A lysine stands out among the many acidic side chains of this site on the target, a DUF1508 domain-containing protein from Gammaproteobacteria. Around it lie strands and loops that also offer nonpolar surface to the binder, an antibody Fv.

Target sequence: MAATFELKTTPEQQFHFTLVDTDGIDLLIGGEYPSRQEAEQAISEVRTGSLMGHLIAAGKVPAGDSFFVIKNGGGEIIAKSQLFSSQMEFDSSLHQVKDNACVAEITDLTTGS

Starting binder: VH: QVQLQESGPGLVKPSETLSLTCTVSGFSMRNIDFHWVRQAPGKGLEWLGVIYSDGTTTYNTPFTSRLTISVDTSKNQFSLKLSSVTAADTAVYYCARSLNNPIDHWGQGTLVTVSS VL: EIVLTQSPDFQSVTPKEKVTITCRASQSVDTELHWYQQKPDQSPKLLIKHASTLASGIPSRFSGSGSGTDFTLTINSLEAEDAATYYCQQQFDYPYTFGQGTKLEIK

Folding the sequences together gives this model.
Amino acid sequence: MAATFELKTTPEQQFHFTLVDTDGIDLLIGGEYPSRQEAEQAISEVRTGSLMGHLIAAGKVPAGDSFFVIKNGGGEIIAKSQLFSSQMEFDSSLHQVKDNACVAEITDLTTGS
Amino acid sequence: QVQLQESGPGLVKPSETLSLTCTVSGFSMRNIDFHWVRQAPGKGLEWLGVIYSDGTTTYNTPFTSRLTISVDTSKNQFSLKLSSVTAADTAVYYCARSLNNPIDHWGQGTLVTVSS
Amino acid sequence: EIVLTQSPDFQSVTPKEKVTITCRASQSVDTELHWYQQKPDQSPKLLIKHASTLASGIPSRFSGSGSGTDFTLTINSLEAEDAATYYCQQQFDYPYTFGQGTKLEIK
Repeated sequence: MAATFELKTTPEQQFHFTLVDTDGIDLLIGGEYPSRQEAEQAISEVRTGSLMGHLIAAGKVPAGDSFFVIKNGGGEIIAKSQLFSSQMEFDSSLHQVKDNACVAEITDLTTGS
Repeated sequence: QVQLQESGPGLVKPSETLSLTCTVSGFSMRNIDFHWVRQAPGKGLEWLGVIYSDGTTTYNTPFTSRLTISVDTSKNQFSLKLSSVTAADTAVYYCARSLNNPIDHWGQGTLVTVSS
Repeated sequence: EIVLTQSPDFQSVTPKEKVTITCRASQSVDTELHWYQQKPDQSPKLLIKHASTLASGIPSRFSGSGSGTDFTLTINSLEAEDAATYYCQQQFDYPYTFGQGTKLEIK
């Protein structure tokens, strides 16, 4: 698989995930969740949302850089991409997310390191 | 624990540059956006701007010519410089962070008074 | 710029009552509307994210609803410690903006 979800704990004992490619680039950045179950539910929603075009939205910052977000069925943003200064980088990253997020495995890093 | 702490002079003379530093601890700065927000005494919150994890900045419109936000990851710090201050810039200044959206942690705030 | 208008500006309330605060955006912000609580002499604290999701550590008496332009923060059974100023905030479009605030006092 070209991408993996990394699940971590934060210092405040919250759960956080990122979707990471094989080069260590964060393709999607999740939120913080009070339980593992909530974080894993959010990952499941990212997997589903990555397959459904109406759950993916694009945005721009005033500098012109672009980003995309994944929404759940209720319309809540649950994950956000990096900022991209080029359309090529935006398109490549979105393509990787659409191809890989639904099948990406979870690497459990919650025991710290 | 996620912590953000503002520091800098509490008194700044008119026409000079207000300079503040936010020192962060308890989290990785990776993928974190850093914001400055201020609150004039007895008034509401005013978003000043953000620096994204890639170094890109976005400033609120009235401040585009006077505001600089920067980050120094080696020191776990980000900073604000606001040039040409007037009494209207007297406020409590908050540093804050957001992971993917929204702002979720705030510093305790520091009062900056602009006075002769 | 997106203007957020809160109602009411001020409300004096009795403990145990239900409190409703509204926020109206000058244009759609989808669900990118967040609520903050600021107690006297403290920094703001995130209460509700994305219109309706309770932030970590926030009591279940707080809830949020709405999408587009009309949003509501509800406190079911007000507690004395809920005396504070409440702000809505949008992060849909730049510049990010706050509502003017709603101050709640306990009667």

Every structure and every change in binding described here comes from computation, not measurement. Numbering runs sequentially along each chain. Binder residues are marked heavy or light, and all others belong to the target.

At the start, the lysine, Lys80, pairs with heavy Asp33. CDR-H3 lies across Ile29 to Glu32, CDR-H2 faces Val61, Pro62, Asp65 and Leu83, and the light chain reaches Glu76 and Ile77. Each candidate is made from, and compared with, the best design so far, called the template.

Should I expect heavy R30K + heavy Y52V to boost binding?

Result: No, expect a steep decline. In the template, heavy Arg30 in CDR-H1 forms a salt bridge with Asp26 and a hydrogen bond to the Gly24 backbone, while heavy Tyr52 in CDR-H2 rests on Val61 and Leu83. Lysine has fewer hydrogen-bond donors and valine less reach, but the candidate cannot be placed reliably on the target, so the cause is uncertain.

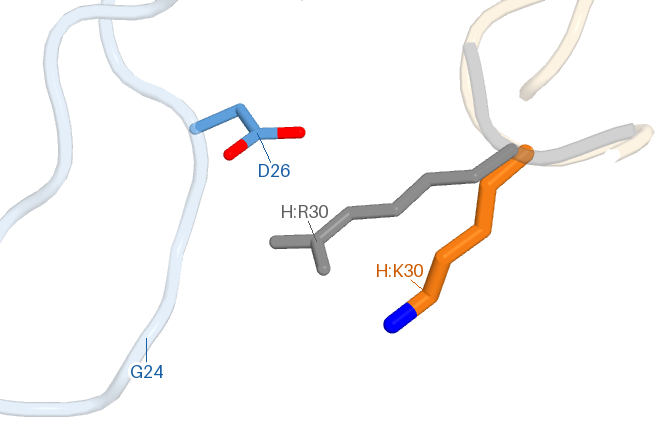
Heavy R30K, overlaid on the template's pose, with the old side chain gray, the new one orange, and target Gly24 and Asp26 blue. Only one of the repeated predictions is pictured each time, with dashes for its possible hydrogen bonds; some don't hold up in repeat predictions, and the text doesn't count them.

I only have budget for candidates predicted to improve binding. Does heavy D54N qualify?

Result: It qualifies; predicted binding rises sharply, and this becomes the template. Heavy Asp54 in CDR-H2 holds a negative charge close to Asp65. Asparagine, similar in size but neutral, hydrogen-bonds to Asp65 and still touches Leu83. Turning repulsion into attraction probably explains the gain, which comes despite the loss of the salt bridge to Lys80.

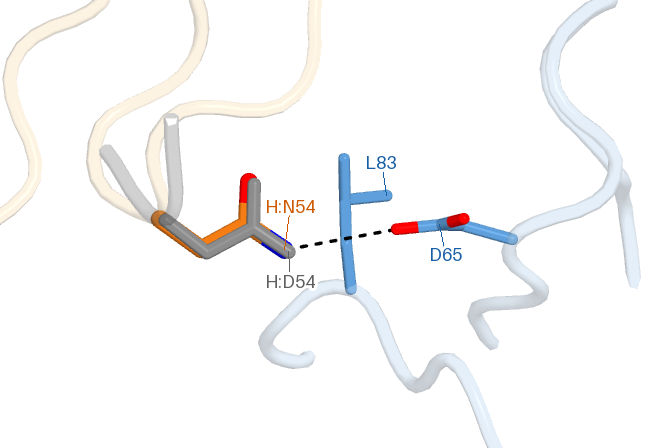
Heavy D54N with target Asp65 and Leu83.

Which tag fits heavy T56Y: better, worse or tie?

Result: Worse, by a large predicted margin. Like the threonine, tyrosine at this CDR-H2 position touches and hydrogen-bonds to Asp65, but heavy Asn54 loses its own bond to that residue. The bulky ring may disturb its neighbor. A restored Lys80 salt bridge and a new bond from heavy Asn100 to the Ile78 backbone do not compensate.

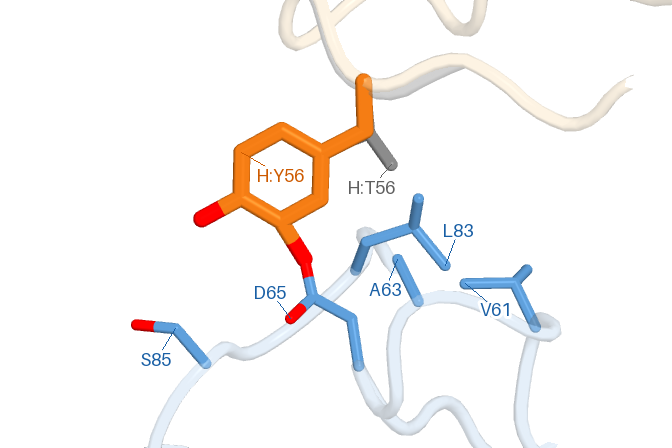
Heavy T56Y with target Val61, Ala63, Asp65, Leu83 and Ser85.

What would you expect heavy G26V + light E32N to do to binding, if anything?

Result: Probably strengthen it greatly, and both mutations enter the template. In CDR-H1, heavy Val26 rests against Pro11, which glycine only grazes. In CDR-L1, light Asn32 gives up most of the glutamate's contact with Ile77 but removes a negative charge facing an acidic target. Heavy Gln3 bonds to Glu12, and the Lys80 salt bridge returns. Neither mutation can be credited alone.

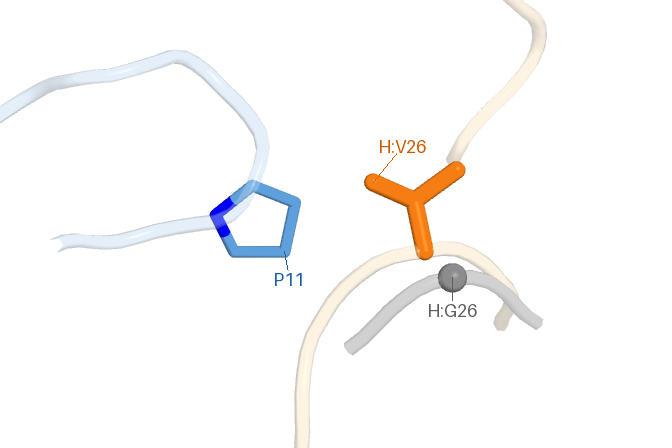
Heavy G26V with target Pro11.

Should I expect heavy R97Y + light T53R to boost binding?

Result: No, a large decline is likely. Heavy Arg97 in CDR-H3 forms a salt bridge with target Glu32, whereas tyrosine finds no lasting partner, and nearby packing on Gly31 and Lys80 is lost. In CDR-L2, light Arg53 replaces a hydrogen bond to Glu76 with a salt bridge. The CDR-H3 losses plausibly outweigh that new pairing.

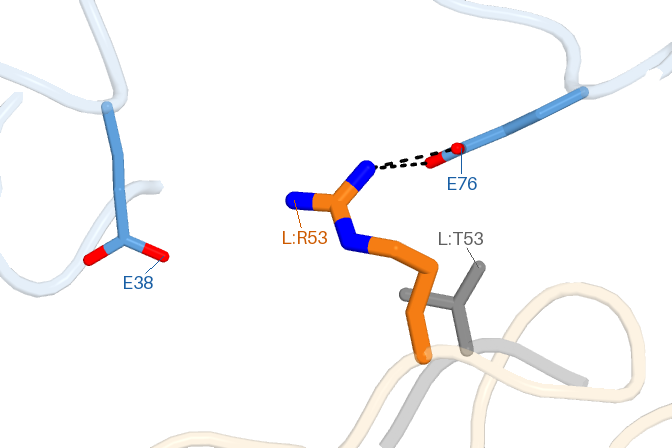
Light T53R with target Glu38 and Glu76.

My budget covers only predicted improvements. Does heavy N100I qualify?

Result: It qualifies; modelled binding goes up, and the mutation joins the template. Heavy Asn100 in CDR-H3 hydrogen-bonds to the backbone of Ile29 and Gly30 and touches Lys80. Isoleucine forfeits those bonds but nestles among Ile29, Gly30, Gly31, Ile78 and Lys80. Glycines leave room for a close approach, so this patch seems to reward nonpolar filling.

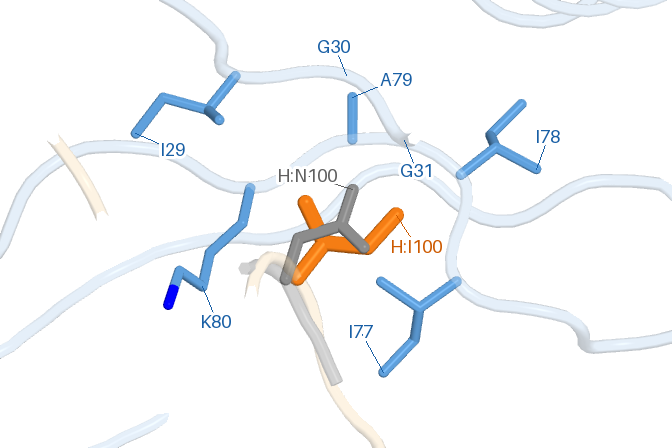
Heavy N100I with target Ile29 to Gly31 and Ile77 to Lys80.

How would you tag heavy Y52F: better, worse or tie?

Result: A predicted tie, so the template keeps tyrosine. Phenylalanine covers Val61 and Leu83 just as tyrosine does, which suggests that the ring does the work and the hydroxyl is dispensable. Heavy Thr56 loses its hydrogen bond to Asp65 at no evident cost.

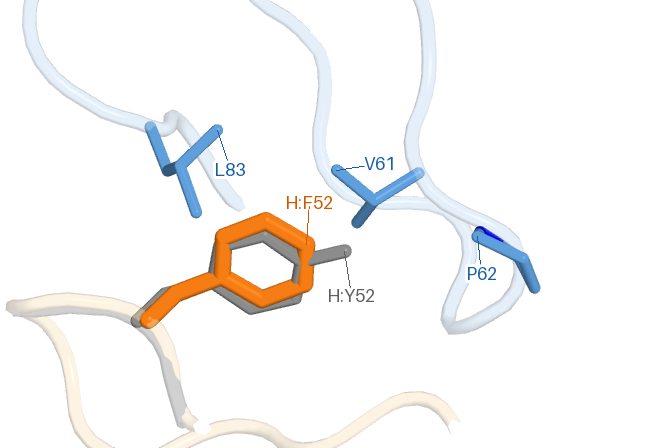
Heavy Y52F with target Val61, Pro62 and Leu83.

What, if anything, would heavy V26L + heavy Y52F do to binding strength?

Result: Probably nothing. Heavy Phe52 again preserves the ring contacts, and the heavy Thr56 bond again lapses. Heavy Leu26 only brushes Pro11 and Glu12, where valine sits firmly on Pro11. Since the phenylalanine is neutral alone, the looser fit at the proline appears to matter little.

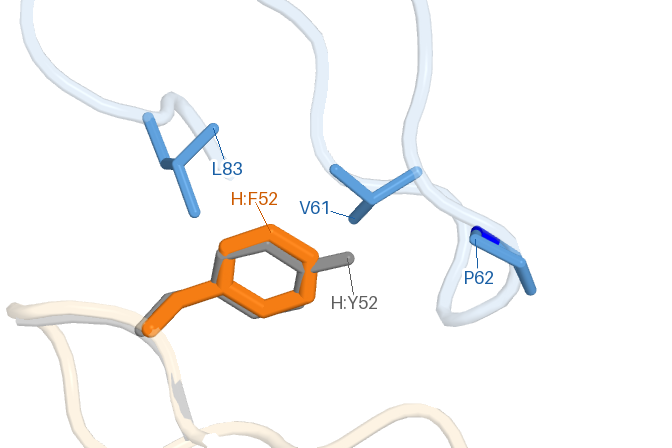
Heavy Y52F in the double mutant, with target Val61, Pro62 and Leu83.

Should I expect a boost from heavy V26N?

Result: No, expect no change. Asparagine keeps little of valine's contact with Pro11, and heavy Val2 takes over from heavy Gln3 at Glu12. Packing on Pro11 again looks optional. The earlier gain from heavy G26V + light E32N may therefore owe more to the light-chain mutation, or simply to replacing a flexible glycine.

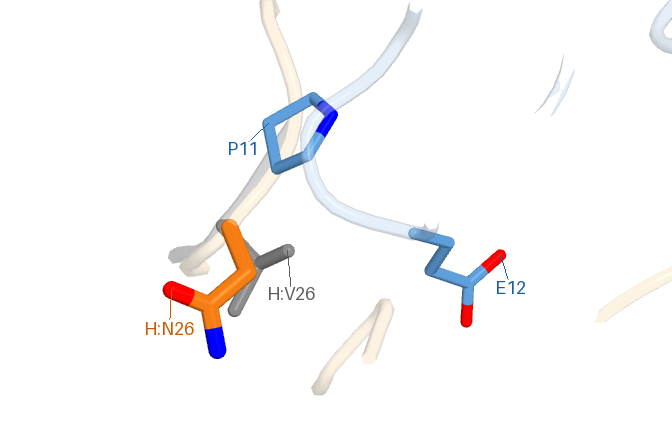
Heavy V26N with target Pro11 and Glu12.

I can only afford candidates expected to bind more tightly. Does heavy T56N qualify?

Result: It doesn't; predicted binding is flat. Threonine and asparagine both donate a hydrogen bond to Asp65, and the surrounding contacts hold. Set beside the tyrosine result, this suggests that a compact polar side chain suits the position.

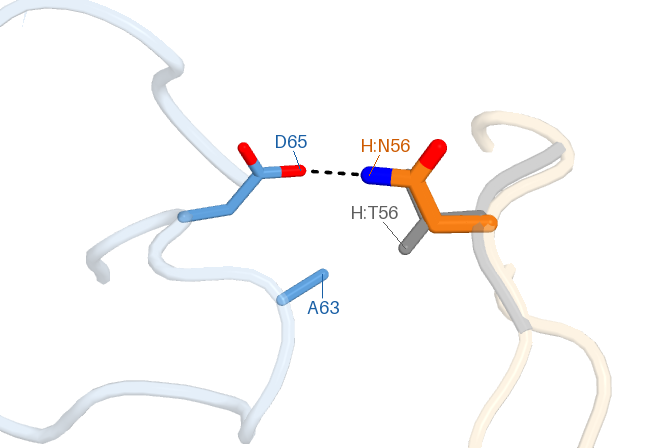
Heavy T56N with target Ala63 and Asp65.

Better, worse or tie: which describes heavy N31G?

Result: Worse, as modelled. Heavy Asn31 in CDR-H1 hydrogen-bonds to Asp26 and Gln82 while leaning on Ile29. Glycine offers only a backbone bond to Lys80, and nearby contacts with Pro11 and Glu12 fall away. The amide seems valuable because it links separate stretches of the target.

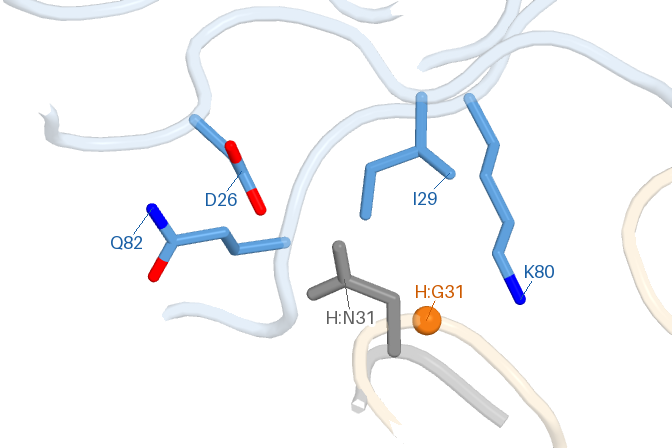
Heavy N31G with target Asp26, Ile29, Lys80 and Gln82.

What effect on binding, if any, would you expect from heavy T58M?

Result: Probably a weakening. At this CDR-H2 position, both threonine and methionine lie against Pro62, and no other contact changes. The contacts do not explain the decline.

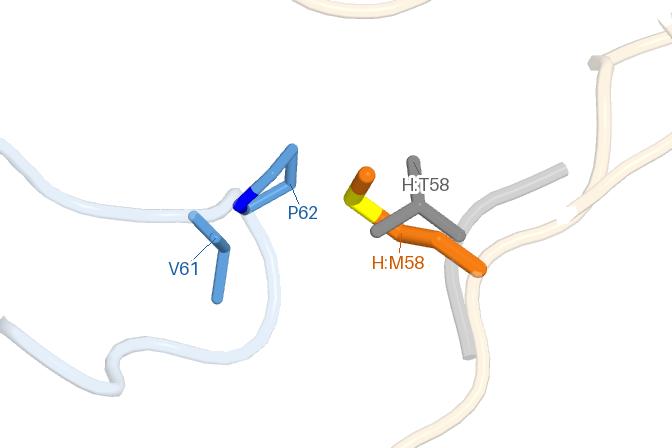
Heavy T58M with target Val61 and Pro62.

Is heavy T58N + heavy L99I likely to boost binding?

Result: No, expect a decline. Heavy Asn58 retains the contact with Pro62. In CDR-H3, heavy Leu99 spans Ile29, Gly31 and Glu32, but isoleucine reaches only Glu32 of these, while keeping the backbone bond to Lys80. Branching closer to the backbone may fit this surface less well, although either mutation could be responsible.

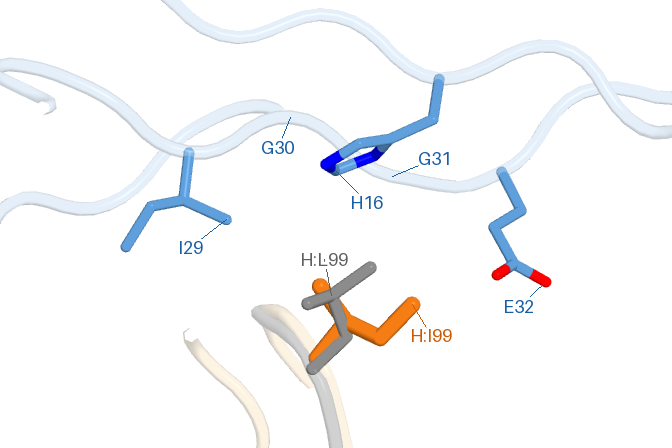
Heavy L99I with target His16 and Ile29 to Glu32.

With a budget only for predicted gains, does heavy N31Y + heavy L99Q qualify?

Result: It doesn't; computed binding falls steeply. Heavy Tyr31 touches Thr18 and Ile29 but lacks the asparagine's bonds to Asp26 and Gln82. Heavy Gln99 gains a bond to the Gly30 backbone while losing leucine's contacts with Ile29 and Lys80. Both changes plausibly hurt, one breaking a polar link and the other reducing nonpolar cover.

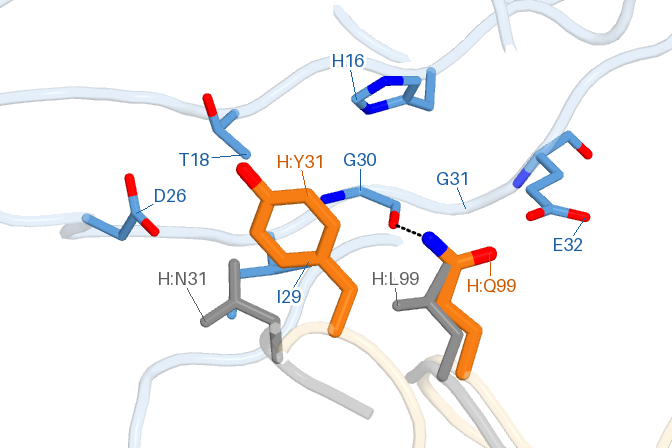
Heavy N31Y + heavy L99Q with target His16, Thr18, Asp26 and Ile29 to Glu32.

Which tag goes on heavy R97G + heavy I100G: better, worse or tie?

Result: Worse, with a large predicted loss. The glycines strip CDR-H3 of the charge that pairs with Glu32 and the side chain lodged between Ile29 and Ile78, and they probably loosen the loop too. No dependable model of the complex emerges, so the new contacts are unknown.

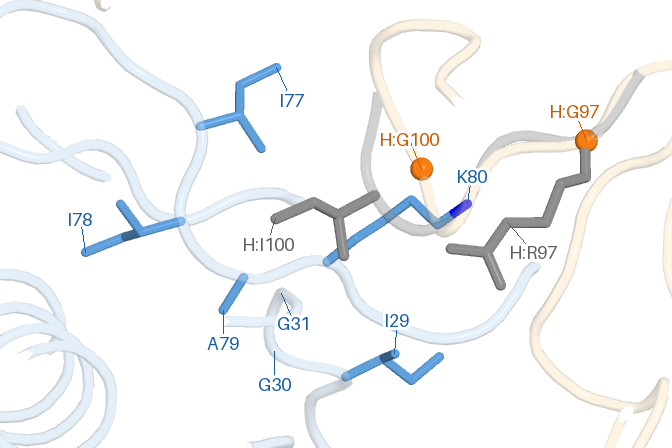
Heavy R97G + heavy I100G, overlaid on the template's pose, with target Ile29 to Gly31 and Ile77 to Lys80.

What would heavy D33Y + light Y94M do to binding, if anything?

Result: Probably weaken it. Heavy Tyr33 in CDR-H1 leans on Lys80 but cannot form aspartate's salt bridge. Light Met94 in CDR-L3 keeps tyrosine's contact with Pro62 and adds Val61, while heavy Tyr52 leaves Val61 and heavy Asn54 loses its bond to Asp65. The added packing seems a poor exchange for those interactions.

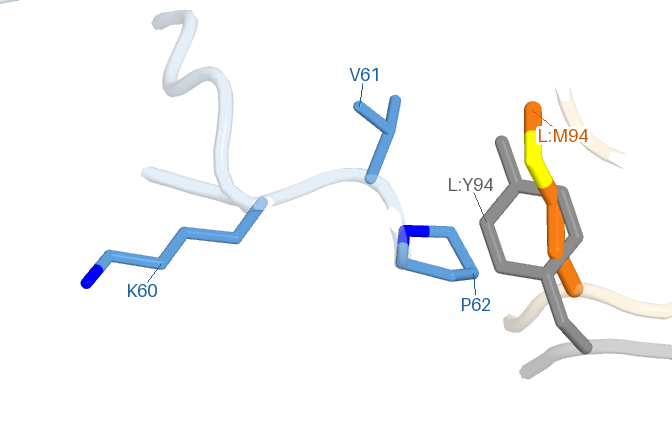
Light Y94M with target Lys60, Val61 and Pro62.

Should I expect heavy D33G + heavy I100L to boost binding?

Result: No, expect a decline. Heavy Gly33 abandons the Lys80 salt bridge. Heavy Leu100 fills much the same space as isoleucine, trading Ile29 for Ile77 and Ala79, and heavy Asn31 loses its bond to Gln82. Both candidates lacking heavy Asp33 fare worse, hinting that its charge helps, though neither isolates it.

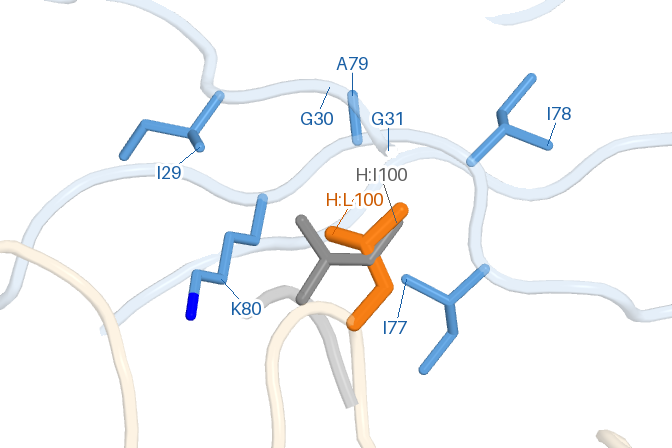
Heavy I100L with target Ile29 to Gly31 and Ile77 to Lys80.

I can fund only candidates predicted to bind better. Does heavy N31L + heavy T58L qualify?

Result: It doesn't; predicted binding drops sharply. Heavy Leu31 resembles asparagine in shape and still meets Ile29, but its side chain cannot hydrogen-bond to Asp26 or Gln82. Heavy Leu58 stays against Pro62. Single mutations at each position already lower modelled binding, so both may contribute here.

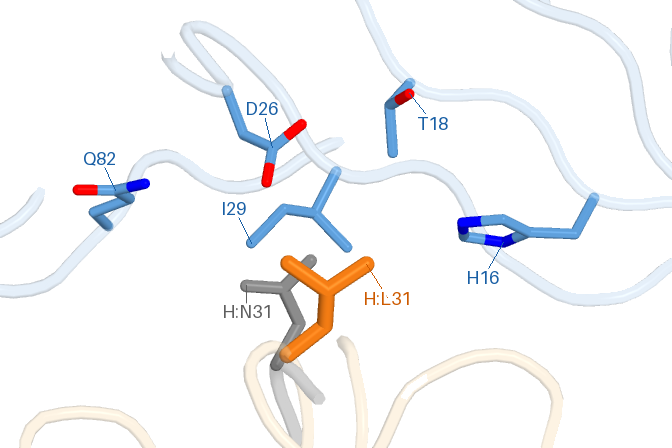
Heavy N31L with target His16, Thr18, Asp26, Ile29 and Gln82.

The best design overall carries heavy G26V + heavy D54N + heavy N100I + light E32N. It is predicted to bind far better than the start, and its interface is modelled with confidence.

Final binder: VH: QVQLQESGPGLVKPSETLSLTCTVSVFSMRNIDFHWVRQAPGKGLEWLGVIYSNGTTTYNTPFTSRLTISVDTSKNQFSLKLSSVTAADTAVYYCARSLINPIDHWGQGTLVTVSS VL: EIVLTQSPDFQSVTPKEKVTITCRASQSVDTNLHWYQQKPDQSPKLLIKHASTLASGIPSRFSGSGSGTDFTLTINSLEAEDAATYYCQQQFDYPYTFGQGTKLEIK

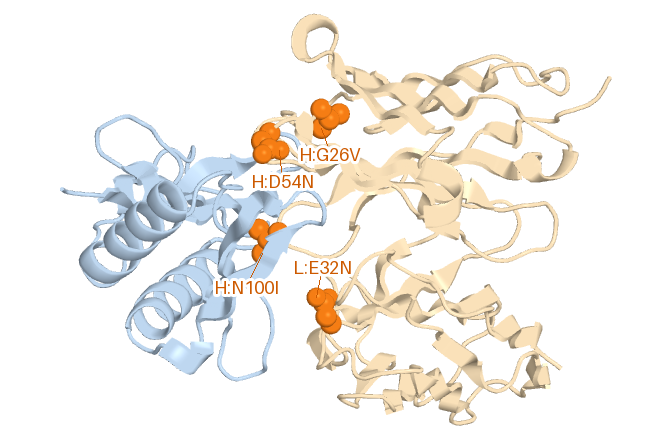
The whole final complex, with the target pale blue, the binder pale orange, and side chains that differ from the start as orange spheres.

Against this target, the predictions favor a nonpolar center ringed by matched polar partners. At the center, isoleucine at heavy 100 fills the space between Ile29 and Ile78, beside leucine at heavy 99. Heavy 52 suits an aromatic ring over Val61 and Leu83, either tyrosine or phenylalanine. Facing Asp65, the preference is for compact, neutral hydrogen-bond donors: asparagine at heavy 54, and threonine or asparagine at heavy 56. Heavy 31 does best with asparagine linking Asp26 and Gln82, and heavy 58 with threonine, whereas heavy 26 accepts valine, leucine or asparagine alike.

The predictions also favor keeping the salt bridges from heavy Arg30 to Asp26, heavy Asp33 to Lys80 and heavy Arg97 to Glu32, though that evidence comes only from paired mutations. They argue against a negative charge at heavy 54, a bulky ring at heavy 56, glycine in place of a well-connected side chain, and trading the hydrogen bonds of heavy Asn31 for packing alone.